The target is a NUDIX hydrolase from the Bacillaceae, possibly a single domain of the full protein. The site is a largely hydrophobic patch where strands meet the C-terminal helix, with charged and polar residues at its edges.

Target sequence: MRSRGSAVLIKNQSVALVKRVYSNHTYYVFPGGGVEKGETLEEATIREALEELNVDIRIERLLITIFYHGTQYFFLASILEGDIAIGKGNEYRDKERKRGTYEPMWIPLNQLPSIDVRPKEVRHYIKQIWRSFI

Starting binder, a 70-residue minibinder: MDEESKKLLEEVKKLMKEKGFKNELPKNLTTEQLFKLKFVLMAVQPNPEENIEKKNKRLSKMIKKFEKQQ

Predicted structure:
Amino acid sequence: MRSRGSAVLIKNQSVALVKRVYSNHTYYVFPGGGVEKGETLEEATIREALEELNVDIRIERLLITIFYHGTQYFFLASILEGDIAIGKGNEYRDKERKRGTYEPMWIPLNQLPSIDVRPKEVRHYIKQIWRSFI
Amino acid sequence: MDEESKKLLEEVKKLMKEKGFKNELPKNLTTEQLFKLKFVLMAVQPNPEENIEKKNKRLSKMIKKFEKQQ
């Protein structure tokens, strides 16, 4: 079971997520993927952000770790260069996914309770931090 | 305070300066609380037109909640 690195990109009261539609179900995930041979978790996260969002990122700190069918690491990150591919509806062949569309987008933090963001534990953690401020 | 917490505290202070917050931070914030502050400070949009008292009040509410959790 491979470890997975995912990015939490926070900017302007919003988080970068990838919208997925599969079997008529819409859900949102953080950009990320499995660690490949010869990579660190941070390197995998940076690679996946470039592949999925077309941005160069800097890892700031580990935000949260989820233990479910392996270990999933979610890193607070910032964009160094680029902008996410807004409005691009591309079929992206992920090594772990066969098909489907994905659409990177900025989602306002206050909207997180009203959409299906996965994993729910990460959505909850982010939501609780933001709620304590507003 | 360990070295990780000291670095995080400095990062929080830097972000506060960059975003125009002038709050005083309690001395006994945990690493987790400092990280939550970093998260919020990274997320907030810089607004030089926002009233400084109003900005400080929002962050003060968060800090007060942290103190109650201890």

The binder lays its second helix across the patch, while its first helix faces target R61 and its third faces target F133. All structures and outcomes here are computed rather than measured, with changes in binding taken from how a structure prediction model rates each interface. Every substitution is in the binder, and each step builds on the working design, the best version so far.

## Step 1: E4D/F35Y/F39E

Binder E4 forms a salt bridge with target R61. F35 rests against target R61, L63 and L76, and F39 against target I10, L76, I126 and I129. Computed binding goes down sharply, and the model cannot place the binder reliably. Putting a carboxylate among the hydrophobic neighbors of position 39 is the likeliest cause, although the shorter acid at 4 and the added hydroxyl at 35 may contribute.

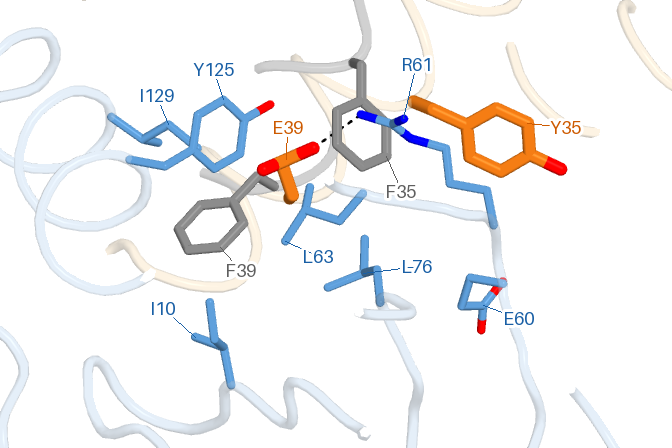
F39E and F35Y near target I10, R61, L63, L76 and I129, with old side chains gray, new ones orange and target residues blue. Each close-up shows one of several predicted models, with close polar atoms joined by dashes; some don't hold up in repeat predictions, and the text doesn't count them.

## Step 2: A43S/R58M

Binder A43 touches target I10 and W130, and its backbone hydrogen-bonds to that of target N12 and Q13. R58 lies against target F133. The pair is strongly disfavored by the calculation. S43 keeps the backbone bonds and I10 but loses W130, while M58 keeps F133 and adds target I134. A hydroxyl may be a poor fit beside these nonpolar side chains, though the methionine could share the blame.

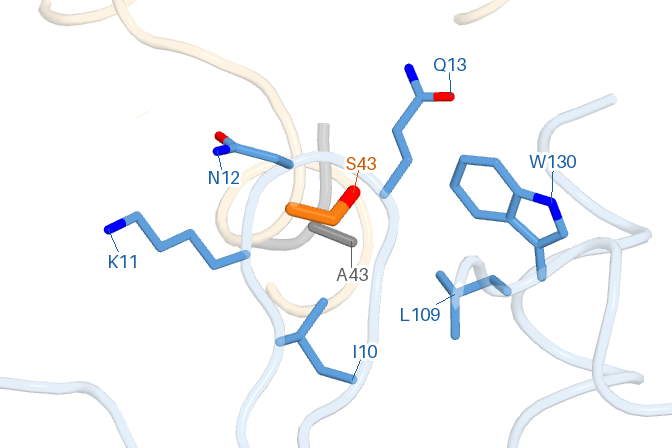
A43S with target I10, N12, Q13 and W130.

## Step 3: L8M/Q45F/R58K

Binder L8 leans on target R61, Q45 in the loop after the second helix meets target N12, and R58 contacts target F133. These substitutions are predicted to weaken binding greatly, leaving no dependable model of the complex. A bulky phenyl ring may suit the polar N12 loop poorly, but the three effects cannot be separated.

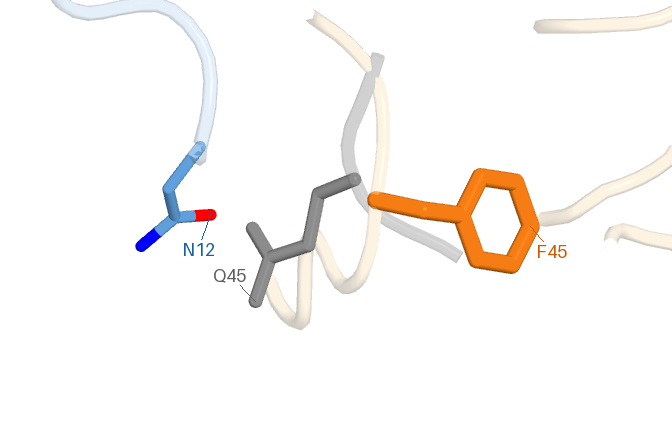
Q45F beside target N12.

## Step 4: Q45L/R58G/M62L

Binder Q45 touches target N12, while R58 and M62 in the third helix both lie against target F133. The variant is far inferior by the score, and its placement is uncertain. Glycine removes a side chain from F133 and tends to loosen helices, which is one plausible cost alongside the reshaping of positions 45 and 62.

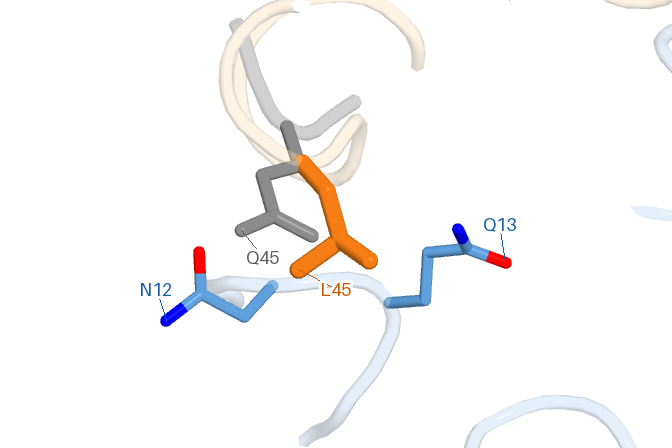
Q45L near target N12 and Q13.

## Step 5: T31S/R58N/L59Y

Binder T31 has no consistent contact with the target, whereas R58 and L59 both meet target F133. Together the substitutions are predicted to stabilize the complex, and this becomes the working design.

S31 still makes no steady contact, N58 stays on F133, and Y59 only grazes it. The new contacts appear elsewhere: binder V40 reaches target I129, K61 hydrogen-bonds to the backbone of target I134, and K65 meets target S132. The third helix may be settling more comfortably against the target's C-terminus, but no one substitution can be credited.

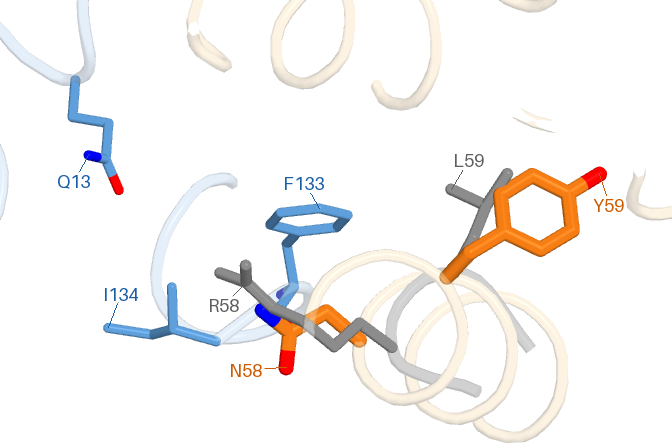
R58N and L59Y near target Q13, F133 and I134.

## Step 6: L8I/F39Y

Binder L8 contacts target R61, and F39 now sits among target I10, L63, L76, I126 and I129. The calculation disfavors this pair heavily and finds no trustworthy binding arrangement. Tyrosine adds only a hydroxyl, but these hydrophobic side chains offer it no hydrogen-bond partner. Isoleucine, less comfortable in a helix than leucine, may also matter.

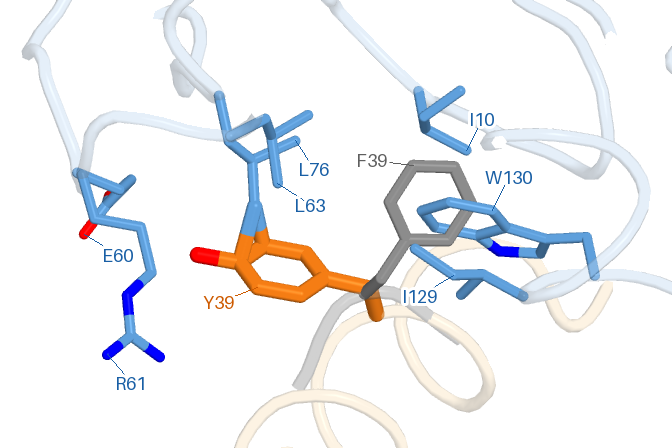
F39Y among target I10, L63, L76, I129 and W130.

## Step 7: K55F/N58K

Binder K55 brushes target F133, and N58 rests against it. Computed binding drops steeply. Both F55 and K58 contact F133, but the second helix pays a price: binder F39 loses target L63, and V40 loses target I129 and W130. Extra bulk around F133 may lever the binder away from the central patch.

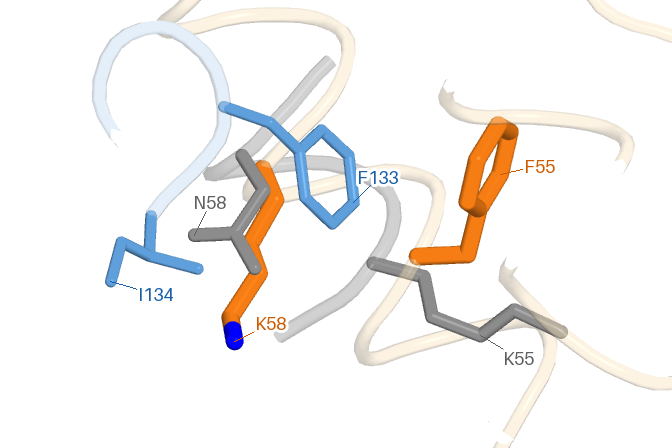
N58K and K55F beside target F133 and I134.

## Step 8: Q45L/N58L/K65H

Binder Q45 meets target N12, N58 meets target F133, and K65 meets target S132. The combination is predicted to destabilize the complex severely, and no reliable structure emerges. Q45L also appeared in step 4, hinting that leucine fits poorly near N12, but it has companions both times.

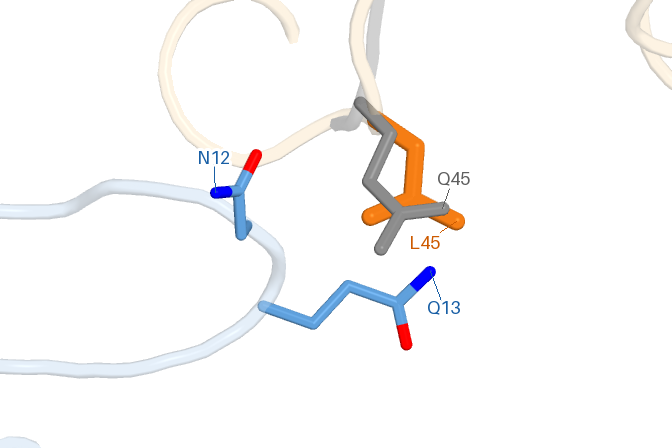
Q45L next to target N12 and Q13.

## Step 9: K36V/K61R

Binder K36 lies along target I129, and binder K61 hydrogen-bonds to the backbone of target I134. By the score, the result is much inferior. The new arginine bonds to the backbone of both F133 and I134, but V36 hardly reaches I129. Binder V40 also loses target I129 and W130, and K65 loses target S132. The extra hydrogen bond apparently cannot make up for the packing, some of which came from lysine's long hydrocarbon stem.

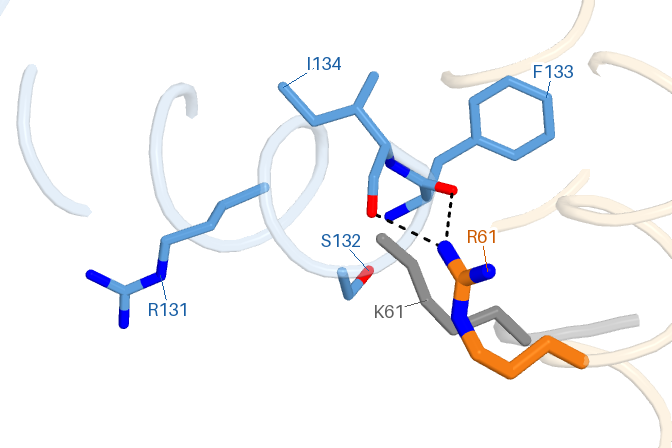
K61R alongside target R131, S132, F133 and I134.

## Step 10: K61M/M62L

Binder K61 supplies the hydrogen bond to target I134, and M62 covers target S132 and F133. Predicted binding weakens by a wide margin. M61, whose side chain cannot donate that bond, has no lasting target contact, and L62 keeps only S132. As in step 7, binder F39 loses target L63 and V40 loses target I129 and W130, suggesting that the third helix helps hold the second in position.

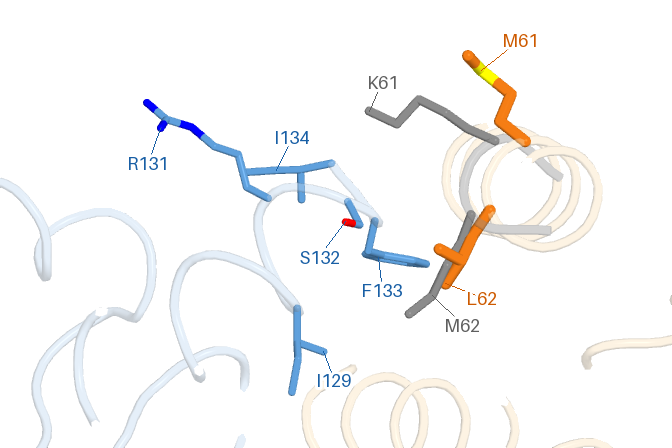
M62L and K61M near target I129, S132, F133 and I134.

## Step 11: F35L/Q45A

Binder F35 lies against target R61, L63 and L76, while Q45 touches target N12. The calculation favors this pair, and both substitutions join the working design.

L35 keeps R61 and L63 but gives up L76, and A45 retains only a faint contact with N12. Meanwhile, binder K36 gains target Y125, K38 gains target L76, and F39 gains target L109. Smaller side chains at either end of this stretch may let the second helix sit deeper, though either change could be responsible.

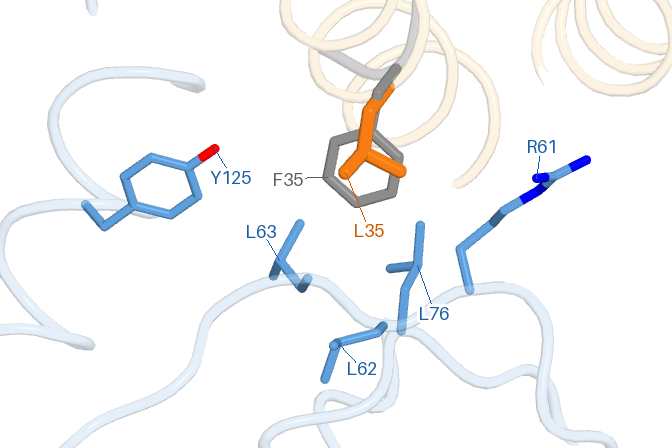
F35L with target R61, L63, L76 and Y125.

## Step 12: L8M/V40L/A43S

Binder L8 touches target R61, and V40 sits against target W130 and F133. A43 also meets W130 and makes the backbone bonds to target N12 and Q13. Computed binding falls a long way, with no well-defined complex. Enlarging positions 40 and 43 may crowd W130, although L8M, like A43S, has already appeared in a disfavored variant.

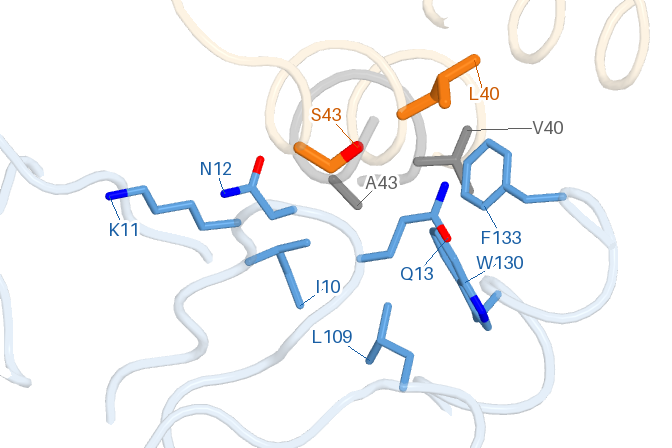
A43S and V40L near target I10, N12, Q13, W130 and F133.

## Step 13: K36L/N58K

Binder K36 spans target Y125 and I129, and N58 contacts target F133. This pair is predicted to weaken binding drastically, and the binder's position becomes unreliable. Leucine lacks lysine's reach and charge, which may matter at 36. Lysine at 58 also featured in steps 3 and 7, so it is equally suspect.

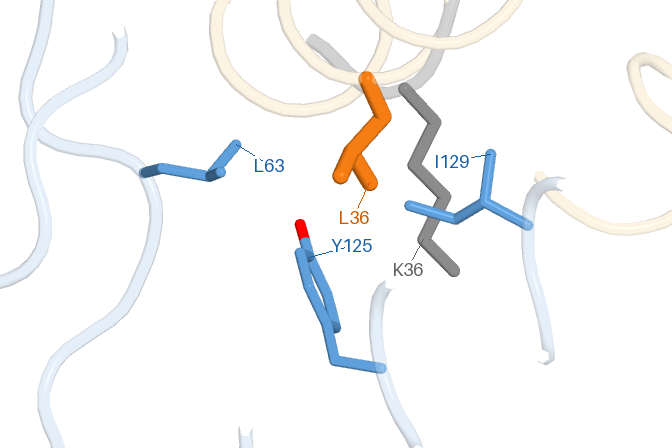
K36L near target L63, Y125 and I129.

## Step 14: K7W/V40I

Binder K7 has only a glancing contact with target R61, while V40 touches target W130 and F133. The variant is strongly disfavored by the calculation. W7 settles against target E60, and I40 keeps F133 but loses W130. One extra carbon may spoil a close fit at 40, or the large tryptophan may shift the binder from its other side.

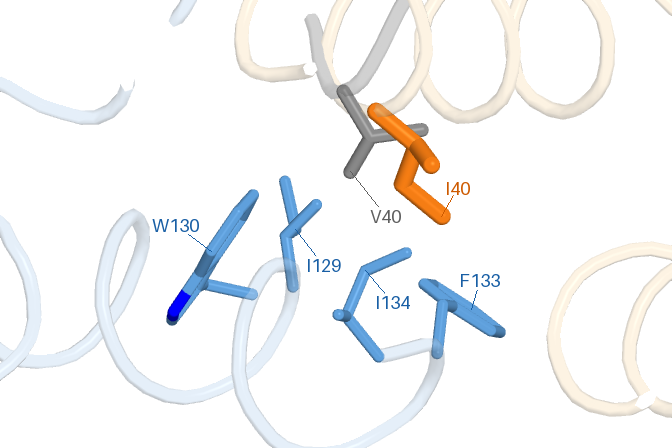
V40I with target I129, W130 and F133.

## Step 15: F39L/V44D

Binder F39 contacts target I10, L63, L76, L109, I126 and I129, and V44 contacts target F133. A large destabilization of the complex is predicted, without a credible docked structure. Both changes are plausible causes: leucine fills less of the hydrophobic pocket, and aspartate puts a negative charge beside an aromatic ring.

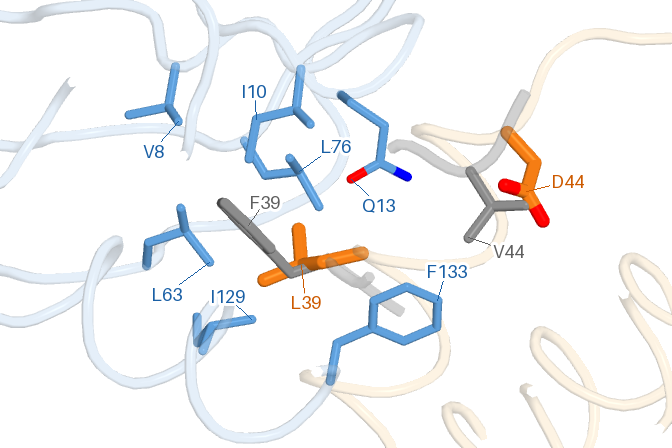
F39L and V44D near target I10, L63, L76, I129 and F133.

## Step 16: E4P/V40A/K65R

Binder E4 pairs with target R61, V40 rests on target W130 and F133, and K65 touches target S132. This design is far inferior by the score, and the model is unsure where it sits. Proline removes the salt bridge and may disturb the first helix, while alanine probably leaves a gap at 40. The part played by R65 is unknown.

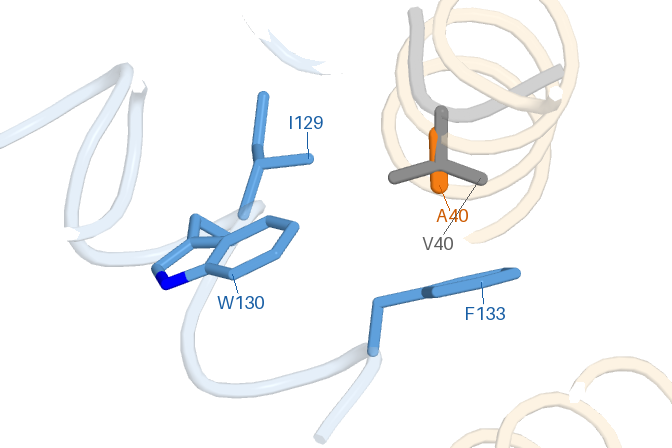
V40A beside target I129, W130 and F133.

## Step 17: N23T/V44L

Binder N23 lies in a loop with no persistent target contact, and V44 rests against target F133. Computed binding goes down substantially. T23 remains out of contact, L44 trades F133 for a light touch on target W130, and binder M42 gains target I10. Losing F133 is a plausible cost, though N23T could also reshape the binder's loop.

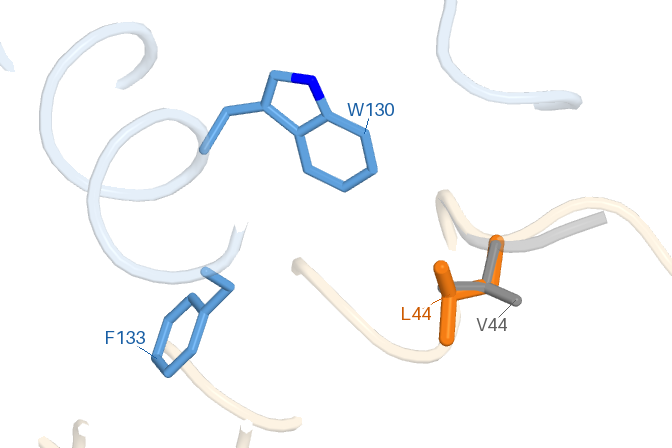
V44L near target W130 and F133.

## What this target wants

The best design overall comes from step 11 and carries T31S/F35L/Q45A/R58N/L59Y. It is predicted to bind far more strongly than the start, with a confidently modelled interface.

Final sequence: MDEESKKLLEEVKKLMKEKGFKNELPKNLTSEQLLKLKFVLMAVAPNPEENIEKKNKNYSKMIKKFEKQQ

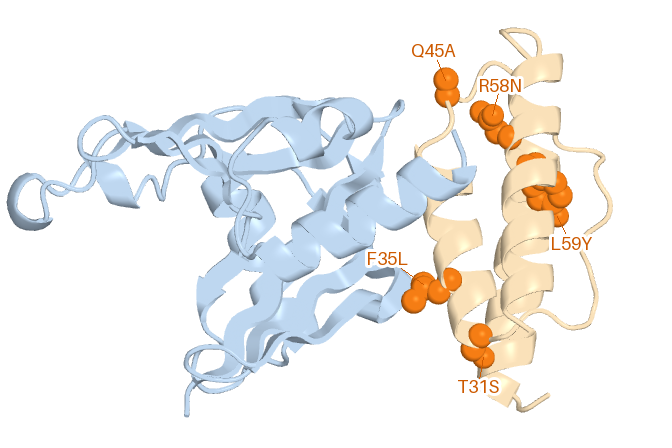
The final complex, with the target pale blue, the binder pale orange and side chains that differ from the start as orange spheres.

Because every step combines substitutions, preferences at single positions are inferences. The predictions favor a close-fitting hydrophobic second helix, with F39 in the pocket lined by target I10, L63, L76, L109, I126 and I129. Around it, they favor valines at 40 and 44 against the W130 and F133 region, and alanine at 43, where the backbone bonds to target N12 and Q13. Binder M42 covers target E60 and L76, and the smaller L35 and A45 are favored as a pair.

At the edges, the favored design keeps binder E4 and E11 paired with target R61, L8 against that same arginine, K38 paired with target E60, and K36 along target Y125 and I129. Its third helix holds the target's C-terminus through a compact N58, a flexible M62, and lysines at 61 and 65.

The predictions argue against polar or smaller residues at 39, resizing either valine, serine at 43, bulky hydrophobics at 45 and lysine at 58. They also disfavor gaining a peripheral contact at the expense of the central packing, especially against target W130.